Mutating a minibinder against flagellar protein FlaF

The target was the flagellar protein FlaF from Pseudomonadota.

Target sequence: MTLSSSLAYAQPTAPIRTPRMAEYEVIARITQRLVAADRRGNEDHSGLLEAVFHNEKLWSTLAADVAEPGNGLPEALRARLFYLYRFTADHSRKIRQKTADAGVLIEINKAVLKGLRGEGAAT

Starting binder sequence: MLQDLLEGLSEDQLDEIFSNVAKKLVRKAPDLMEEVLEEFAEEAPDLAGSVYRLFDEAEEEVAAEQ

Co-folded model of the target and the binder:
């Protein structure tokens, strides 16, 4: 059961050679925490702020990566990633001020997860 | 760890992700989307064009999906 439920170990490639799987898992964990915390809302505001902090750190790390000169991404895509970081940071401030919920942050992350799975081309 | 995120994504995957995110913002948070875009354009005007184009395309796609 343990080995069969860990398809990453059963793949033909070495387990540590799938960076996309690792990236997916990080974002999925952060998003799950956002969903759970947003559901509790005012009942656990400090828990929501903690989940939002982790999400903001994710996006700030991505923004830092695109600032590196040797990144390799086209400038247009780097600009778009910078925009999403700025949006996320501003929205997170509104959540801390209790003027927004985490819904849109969850939607952003879900779109990223969908793209990592390759579902954007399907229905 | 998160440095690997960008290395694991192709340009086509990123383009699809941004398109999907932009459509969600158009549907769910159009006012904040625009507010942030105006601030972004003031700080980085040379980069703002690609972001405006992204949201223009997203608006067209959202309308077409109806």
């Amino acid at each position: 059961m343990t080995l069969s439920s860990s398809l990453a170990y059963a793949q033909p490639t070495a387990p540590i050679r799938t960076p996309r799987m690792a990236e997916y898992e990080v974002i999925a964990r952060i998003t799950q925490r956002l969903v759970a915390a947003d559901r509790r809302g005012n009942e656990d505001h400090s828990g929501l702020l903690e989940a939002v902090f982790h999400n903001e750190k994710l996006w700030s790390t991505l923004a830092a990566d695109v600032a590196e000169p040797g990144n390799g991404l086209p400038e247009a895509l780097r600009a778009r990633l910078f925009y999403l970081y700025r949006f996320t940071a501003d929205h997170s401030r509104k959540i801390r001020q209790k003027t927004a919920d985490a819904g849109v942050l969850i939607e952003i992350n879900k779109a990223v997860l969908k793209g990592l799975r390759g579902e954007g081309a399907a229905t | 760890m998160l440095q690997d995120l960008l290395e694991g994504l192709s340009e086509d995957q990123l383009d699809e992700i941004f398109s999907n995110v932009a459509k969600k913002l158009v549907r769910k948070a159009p006012d904040l989307m625009e507010e942030v875009l105006e601030e972004f354009a003031e700080e980085a005007p040379d980069l703002a064009g690609s972001v405006y184009r992204l949201f223009d395309e997203a608006e067209e796609e959202v309308a077409a999906e109806q």

Nothing here rests on measurement: every structure and every outcome is a computed prediction.

1. The first step applied Asp4Glu/Val51Tyr to the starting binder, the initial baseline. Asp4, in helix 1, only grazed the target's Pro19 and Glu23, while Val51, in helix 4, sat against target Ala79, Arg80 and Tyr83. This form was predicted to grip the target far less tightly and was dropped. Tyr51 hydrogen-bonded to the backbone of Ala79 but lost the valine's other contacts, and binder Ser50 came away from target Ala76. The ring may have been too bulky for the site, although the two mutations were not tested separately.

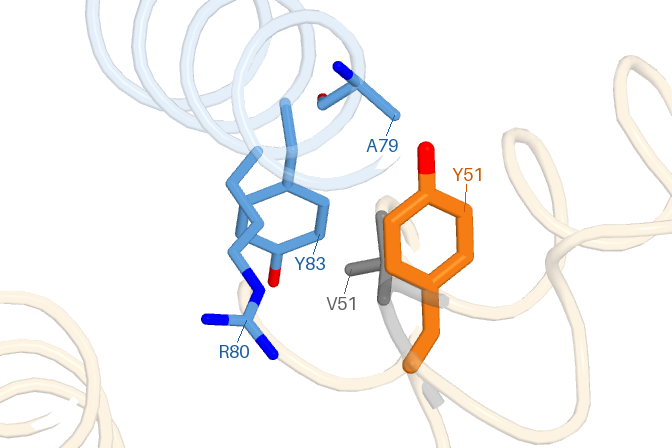
Val51Tyr near target Ala79, Arg80 and Tyr83, with the old side chain in gray, the new one in orange and target residues in blue. The close-ups each come from a single predicted structure, whose polar contacts are dashed; some don't hold up in repeat predictions, and the text doesn't count them.

2. Leu47Trp replaced a helix 4 leucine that rested on target Glu75 and Ala79. Carrying it, the binder was predicted to be stronger than the baseline, and it became the new baseline. The tryptophan kept those contacts, reached target Arg78 and Phe82, and hydrogen-bonded to Glu75. Its broad ring probably covered surface that leucine could not reach.

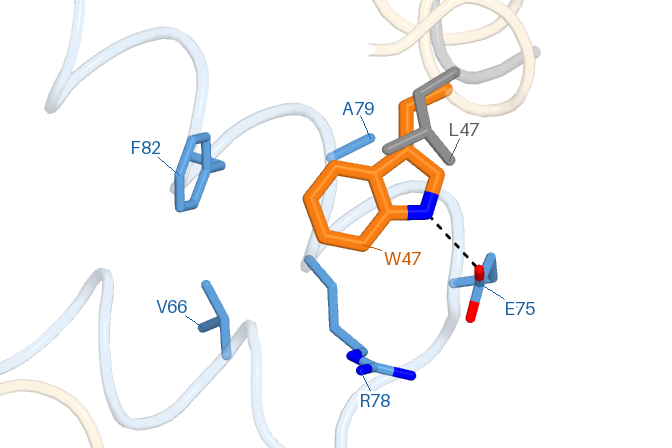
Leu47Trp with target Glu75, Arg78, Ala79 and Phe82.

3. Lys24Ile removed a helix 2 lysine that touched target Ala111 and formed a salt bridge with target Glu107. The variant showed a computed gain in affinity and was carried forward. Ile24 still lay against Glu107, and a salt bridge appeared between binder Glu39 and target Arg86. The contacts do not fully explain the gain, though exposed salt bridges are often cheap to lose because water competes for both charges.

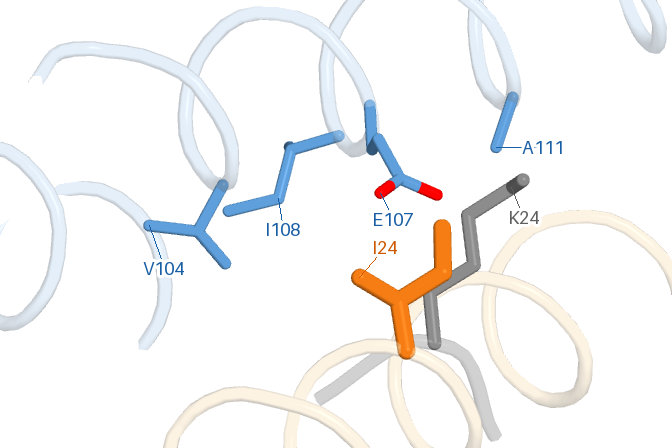
Lys24Ile with target Val104, Glu107, Ile108 and Ala111.

4. Met1Ala shortened the binder's first residue, which only brushed target Glu23 and Asp65. The Met1Ala form was expected to hold the target about as tightly, so the baseline stayed. Ala1 made a backbone hydrogen bond to Glu23, which apparently added little at the end of the chain.

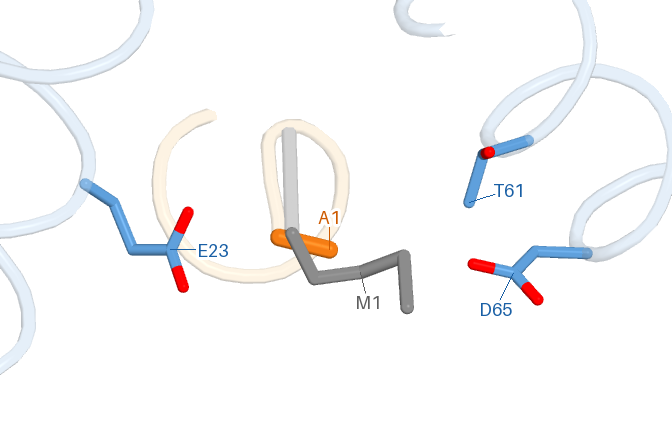
Met1Ala near target Glu23, Thr61 and Asp65.

5. Met1Arg/Phe40Tyr changed that same loosely engaged methionine along with a helix 3 phenylalanine lying against target Ala79, Phe82 and Tyr83. With both, the modelled binder was about as strong as the baseline, and neither was kept. Arg1 formed a salt bridge with target Asp65, and Tyr40 hydrogen-bonded to the backbone of Ala79 while retaining its aromatic neighbors. The new polar contacts may only have repaid the cost of shedding water.

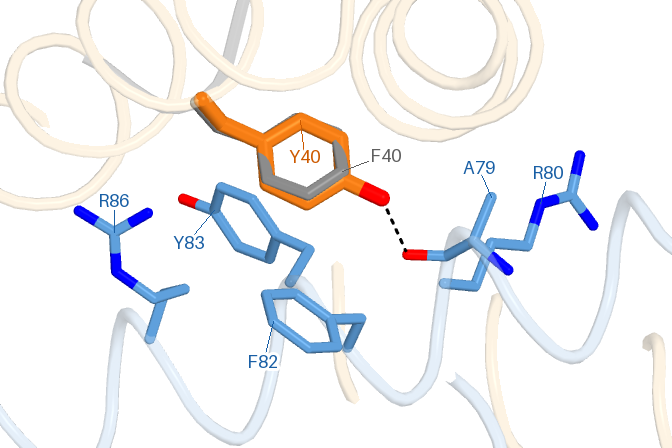
Phe40Tyr with target Ala79, Phe82, Tyr83 and Arg86.

6. Glu7Asp trimmed a helix 1 glutamate that leaned on target Leu73. The prediction was essentially no change in affinity, and Glu7 stayed. Asp7 lost that contact, while binder Leu2 moved from target Ile27 to Asp65, Leu73 and Leu81. Helix 1 seemed able to settle in more than one way.

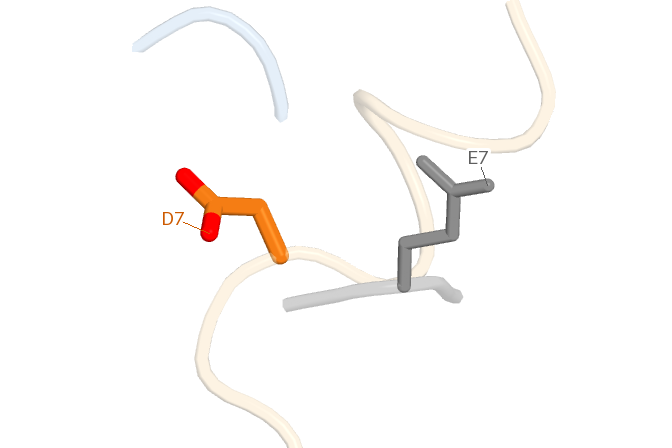
Glu7Asp, with the old binder laid onto the new pose and no target residue close enough to draw.

7. Gln13Arg put a positive charge in helix 2, where glutamine had touched target Glu119. This form was computed to grip about as tightly and was set aside. Arg13 lay along target Gly115 and Gly118 and hydrogen-bonded to the backbone of Gly115. It probably traded one modest contact for others of similar worth.

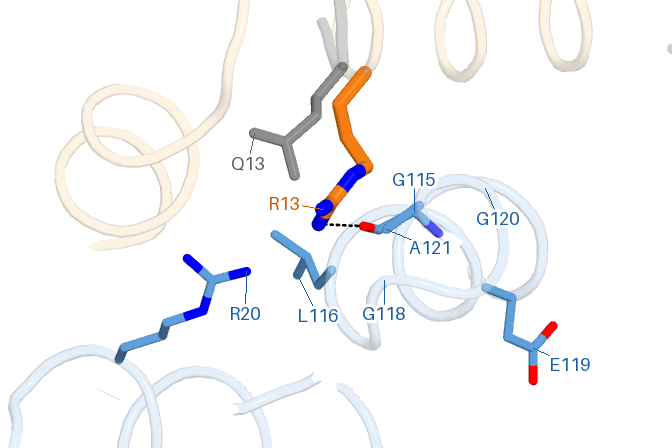
Gln13Arg near target Gly115, Gly118 and Glu119.

8. Trp47Tyr exchanged the tryptophan that hydrogen-bonded to target Glu75 and covered Arg78, Ala79 and Phe82. Carrying tyrosine, the binder was predicted to be weaker than the baseline, so Trp47 stayed. Tyr47 touched only Glu75 and Ala79, much as leucine had. An aromatic ring alone seemed insufficient, which suggests that tryptophan's reach and hydrogen bond were what mattered.

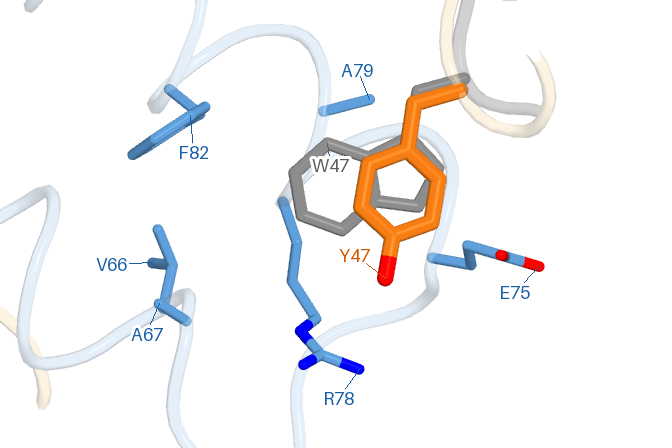
Trp47Tyr with target Glu75, Arg78, Ala79 and Phe82.

9. Lys28Gly removed a helix 2 side chain that formed a salt bridge with target Glu107. Computed affinity was about unchanged, and the baseline stood. Gly28 made no lasting contact, while binder Ile24 picked up target Ile108. Either the salt bridge was worth little or the new packing made up for it.

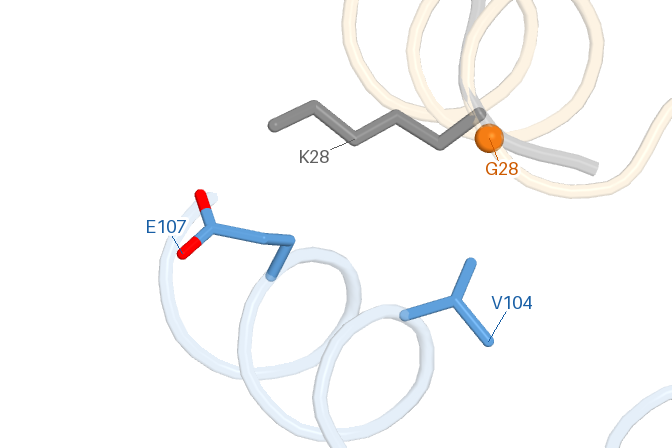
Lys28Gly near target Val104 and Glu107.

10. Leu6Met/Leu14Ser altered a helix 1 leucine touching target Leu81 and a helix 2 leucine touching target Leu77. The double mutant was expected to hold on about as tightly and was not kept. Met6 reached target Leu73 as well as Leu81, Ser14 only skimmed the surface, and binder Asp15 formed a salt bridge with target Arg80. Gains and losses may have cancelled.

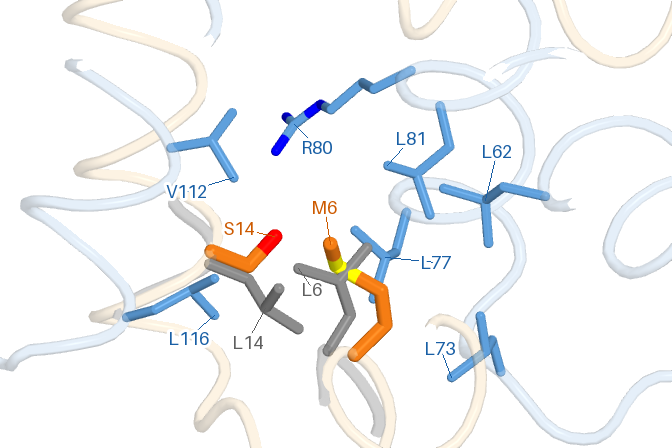
Leu6Met/Leu14Ser with target Leu73, Leu77, Arg80 and Leu81.

11. Leu32Ser shrank a helix 3 leucine set among target Phe87, Asp90, His91 and Lys94. With serine, the binder was predicted to be much like the baseline, which was retained. Ser32 gave up the packing for a hydrogen bond to Lys94, and binder Glu39 no longer sat near the like-charged Asp90. This largely polar patch apparently had no strict need for a hydrophobic partner.

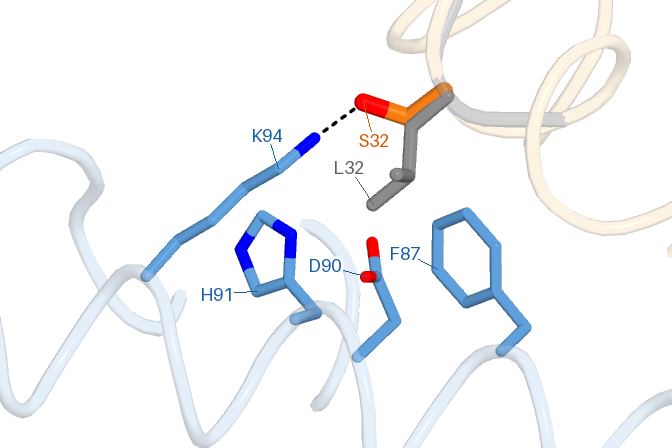
Leu32Ser with target Phe87, Asp90, His91 and Lys94.

12. Phe18Arg replaced a helix 2 ring nestled against target Leu77, Arg80, Leu81 and Leu84. The variant showed a large predicted loss in affinity and was dropped. It could not be placed reliably on the target, so its contacts are unknown. A positive charge among leucines and beside another arginine was probably very costly.

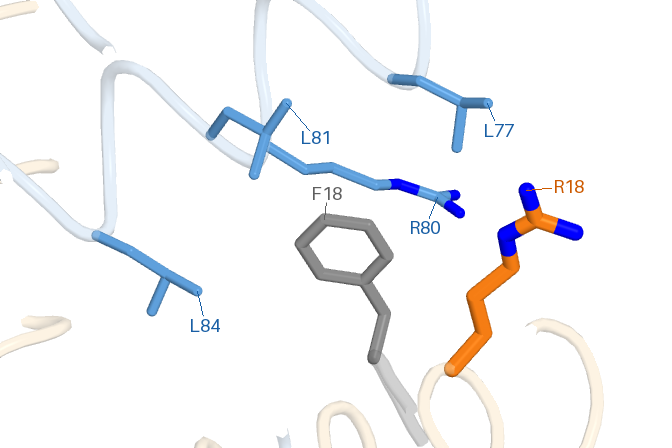
Phe18Arg laid onto the earlier design's pose, with target Leu77, Arg80, Leu81 and Leu84.

13. Ser50Glu changed a helix 4 serine that touched target Ala76 and made a backbone hydrogen bond to target Arg80. The Ser50Glu form was modelled as gripping about equally well, leaving the baseline in place. Glu50 kept only the Ala76 contact, and Arg80 left binder Val51 and paired with binder Asp15. That flexible arginine seemed able to change partners at little cost.

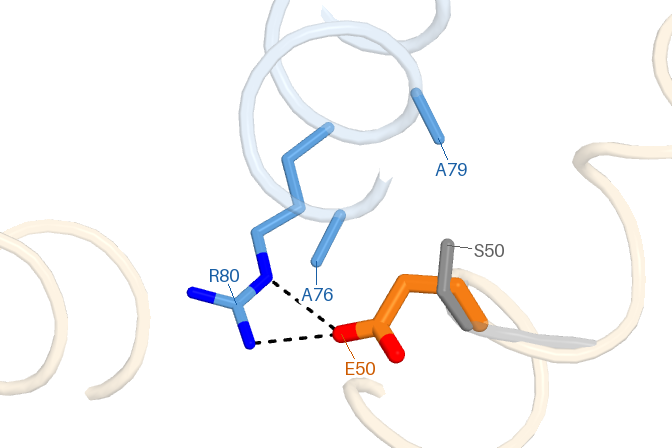
Ser50Glu near target Ala76, Ala79 and Arg80.

14. Ser50Val put a branched, nonpolar side chain in the same spot beside target Ala76 and Arg80. Carrying it, the binder was again expected to be no different from the baseline, and serine stayed. Val50 touched Ala76 and target Ala79, and Arg80 once more switched to binder Asp15. Side-chain polarity appeared to matter little here.

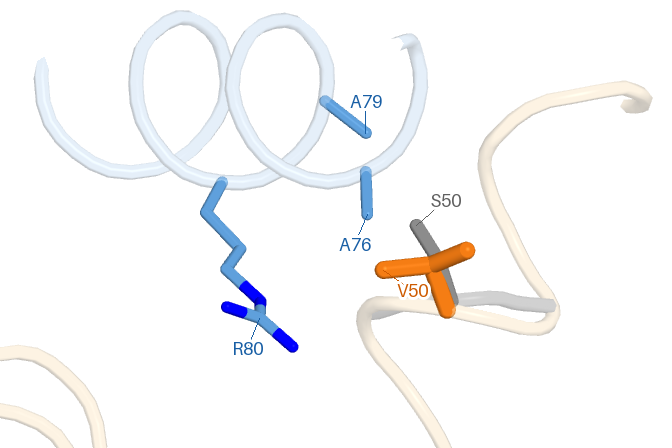
Ser50Val near target Ala76, Ala79 and Arg80.

15. Ile17Gln swapped a helix 2 isoleucine that rested on target Val112 and Gly115. The computed result was a loss in affinity, so Ile17 stayed. Gln17 touched target Ala111 instead, and several helix 1 contacts disappeared, including the hydrogen bond from binder Gln3 to target Asn71. A polar amide was probably a poor match for this nonpolar surface.

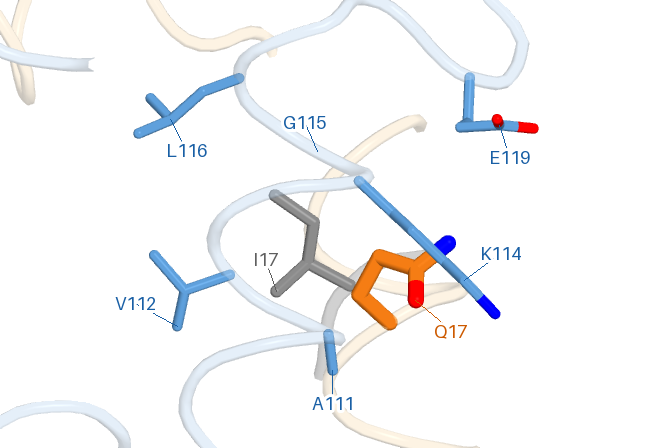
Ile17Gln with target Ala111, Val112 and Gly115.

16. Met1Ser/Phe18Met changed both the terminal methionine near target Glu23 and Asp65 and the ring lying against target Leu77, Arg80, Leu81 and Leu84. This form was predicted to grip more tightly and became the baseline. Ser1 made a backbone hydrogen bond to Glu23, and Met18 kept the ring's partners except Leu81. Methionine, nonpolar unlike arginine and more pliable than phenylalanine, may have fitted the leucines well, but neither mutation was tested alone, so the credit cannot be assigned.

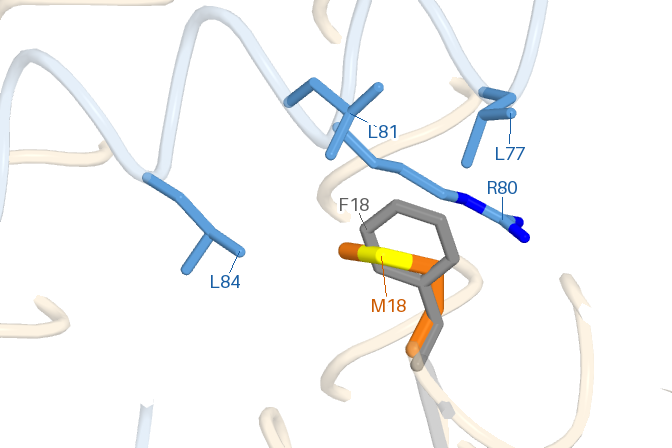
Phe18Met with target Leu77, Arg80, Leu81 and Leu84.

17. Ser50Ala took the hydroxyl from a serine that, in the new baseline, hydrogen-bonded to target Arg80 and to the backbone of target Ala76. With alanine, the binder was computed to be about as strong, and the mutation was not kept. Ala50 still touched Ala76 and held its backbone hydrogen bond to Arg80, suggesting that the hydroxyl's bonds contributed little.

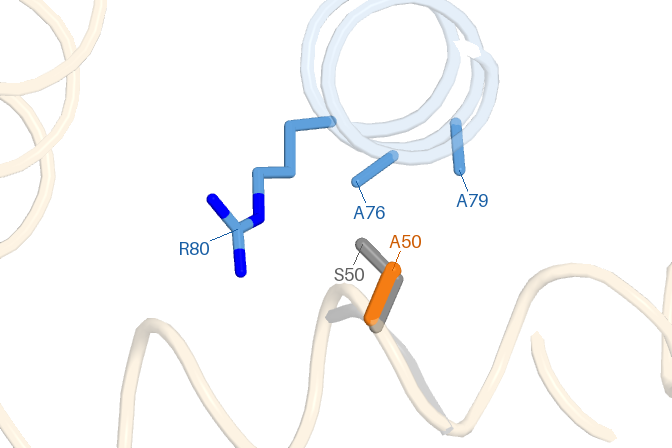
Ser50Ala near target Ala76, Ala79 and Arg80.

18. Glu7Ile made the helix 1 position beside target Leu73 hydrophobic. Predicted affinity showed no real change, and the baseline stood. Ile7 touched target Gly72 as well as Leu73. Together with Glu7Asp, this pointed to a tolerant position on the rim of the interface.

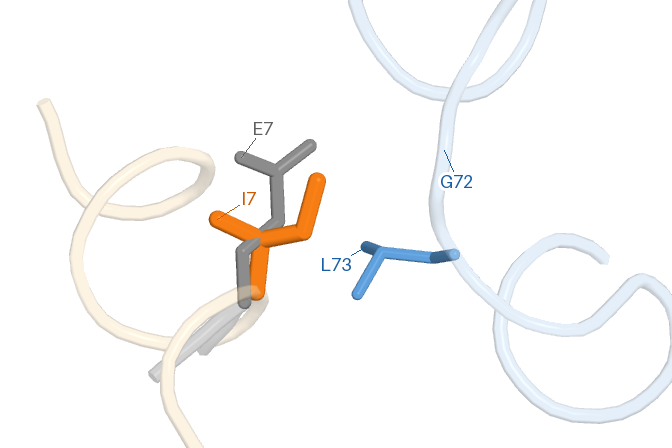
Glu7Ile near target Gly72 and Leu73.

19. Leu32Gln returned to the helix 3 leucine among target Phe87, Asp90, His91 and Lys94. The Leu32Gln form was expected to grip about as tightly and was not adopted. Gln32 lay against Phe87 and Lys94 and hydrogen-bonded to Asp90 and His91. As with serine, polar contacts seemed an even trade for leucine's packing.

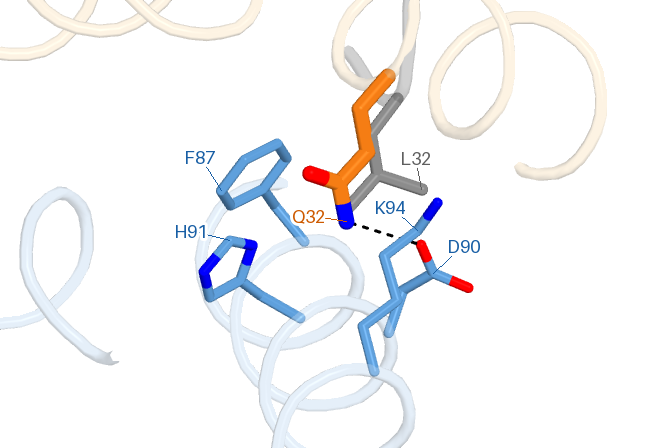
Leu32Gln with target Phe87, Asp90, His91 and Lys94.

The best design overall came from step 16. It carried Met1Ser/Phe18Met/Lys24Ile/Leu47Trp and was predicted to bind far better than the start, with a confidently modelled interface.

Final binder sequence: SLQDLLEGLSEDQLDEIMSNVAKILVRKAPDLMEEVLEEFAEEAPDWAGSVYRLFDEAEEEVAAEQ

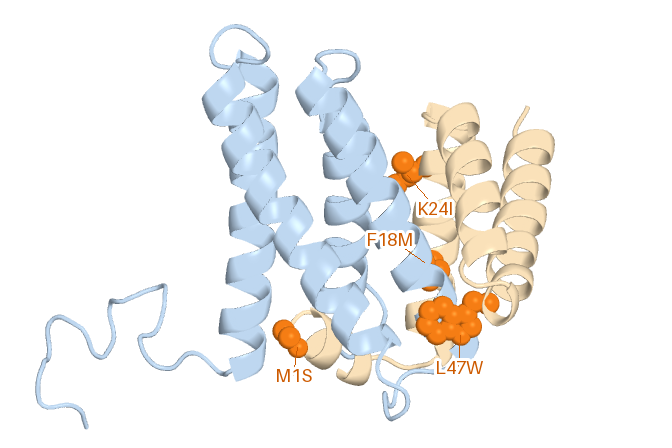
The final complex, with the target in pale blue, the binder in pale orange and the side chains that differ from the start as orange spheres.

Against FlaF, the predictions favor a nonpolar face on binder helix 2: isoleucine at position 17 against target Val112 and Gly115, methionine or phenylalanine at 18 against target Leu77 and Leu84, and isoleucine over lysine at 24. On helix 4 they favor tryptophan at 47, spanning target Glu75 to Phe82, and probably a compact residue such as valine at 51. Binder Val21, Leu25, Val36 and Phe40 add packing in the model, though their importance was not isolated. Positions 7, 13, 28, 32 and 50 tolerated the substitutions tried, and extra hydrogen bonds or salt bridges were no reliable route to better predicted affinity. The changes to avoid are a positive charge at 18, a polar amide at 17, a smaller side chain at 47 and, most likely, a bulky ring at 51.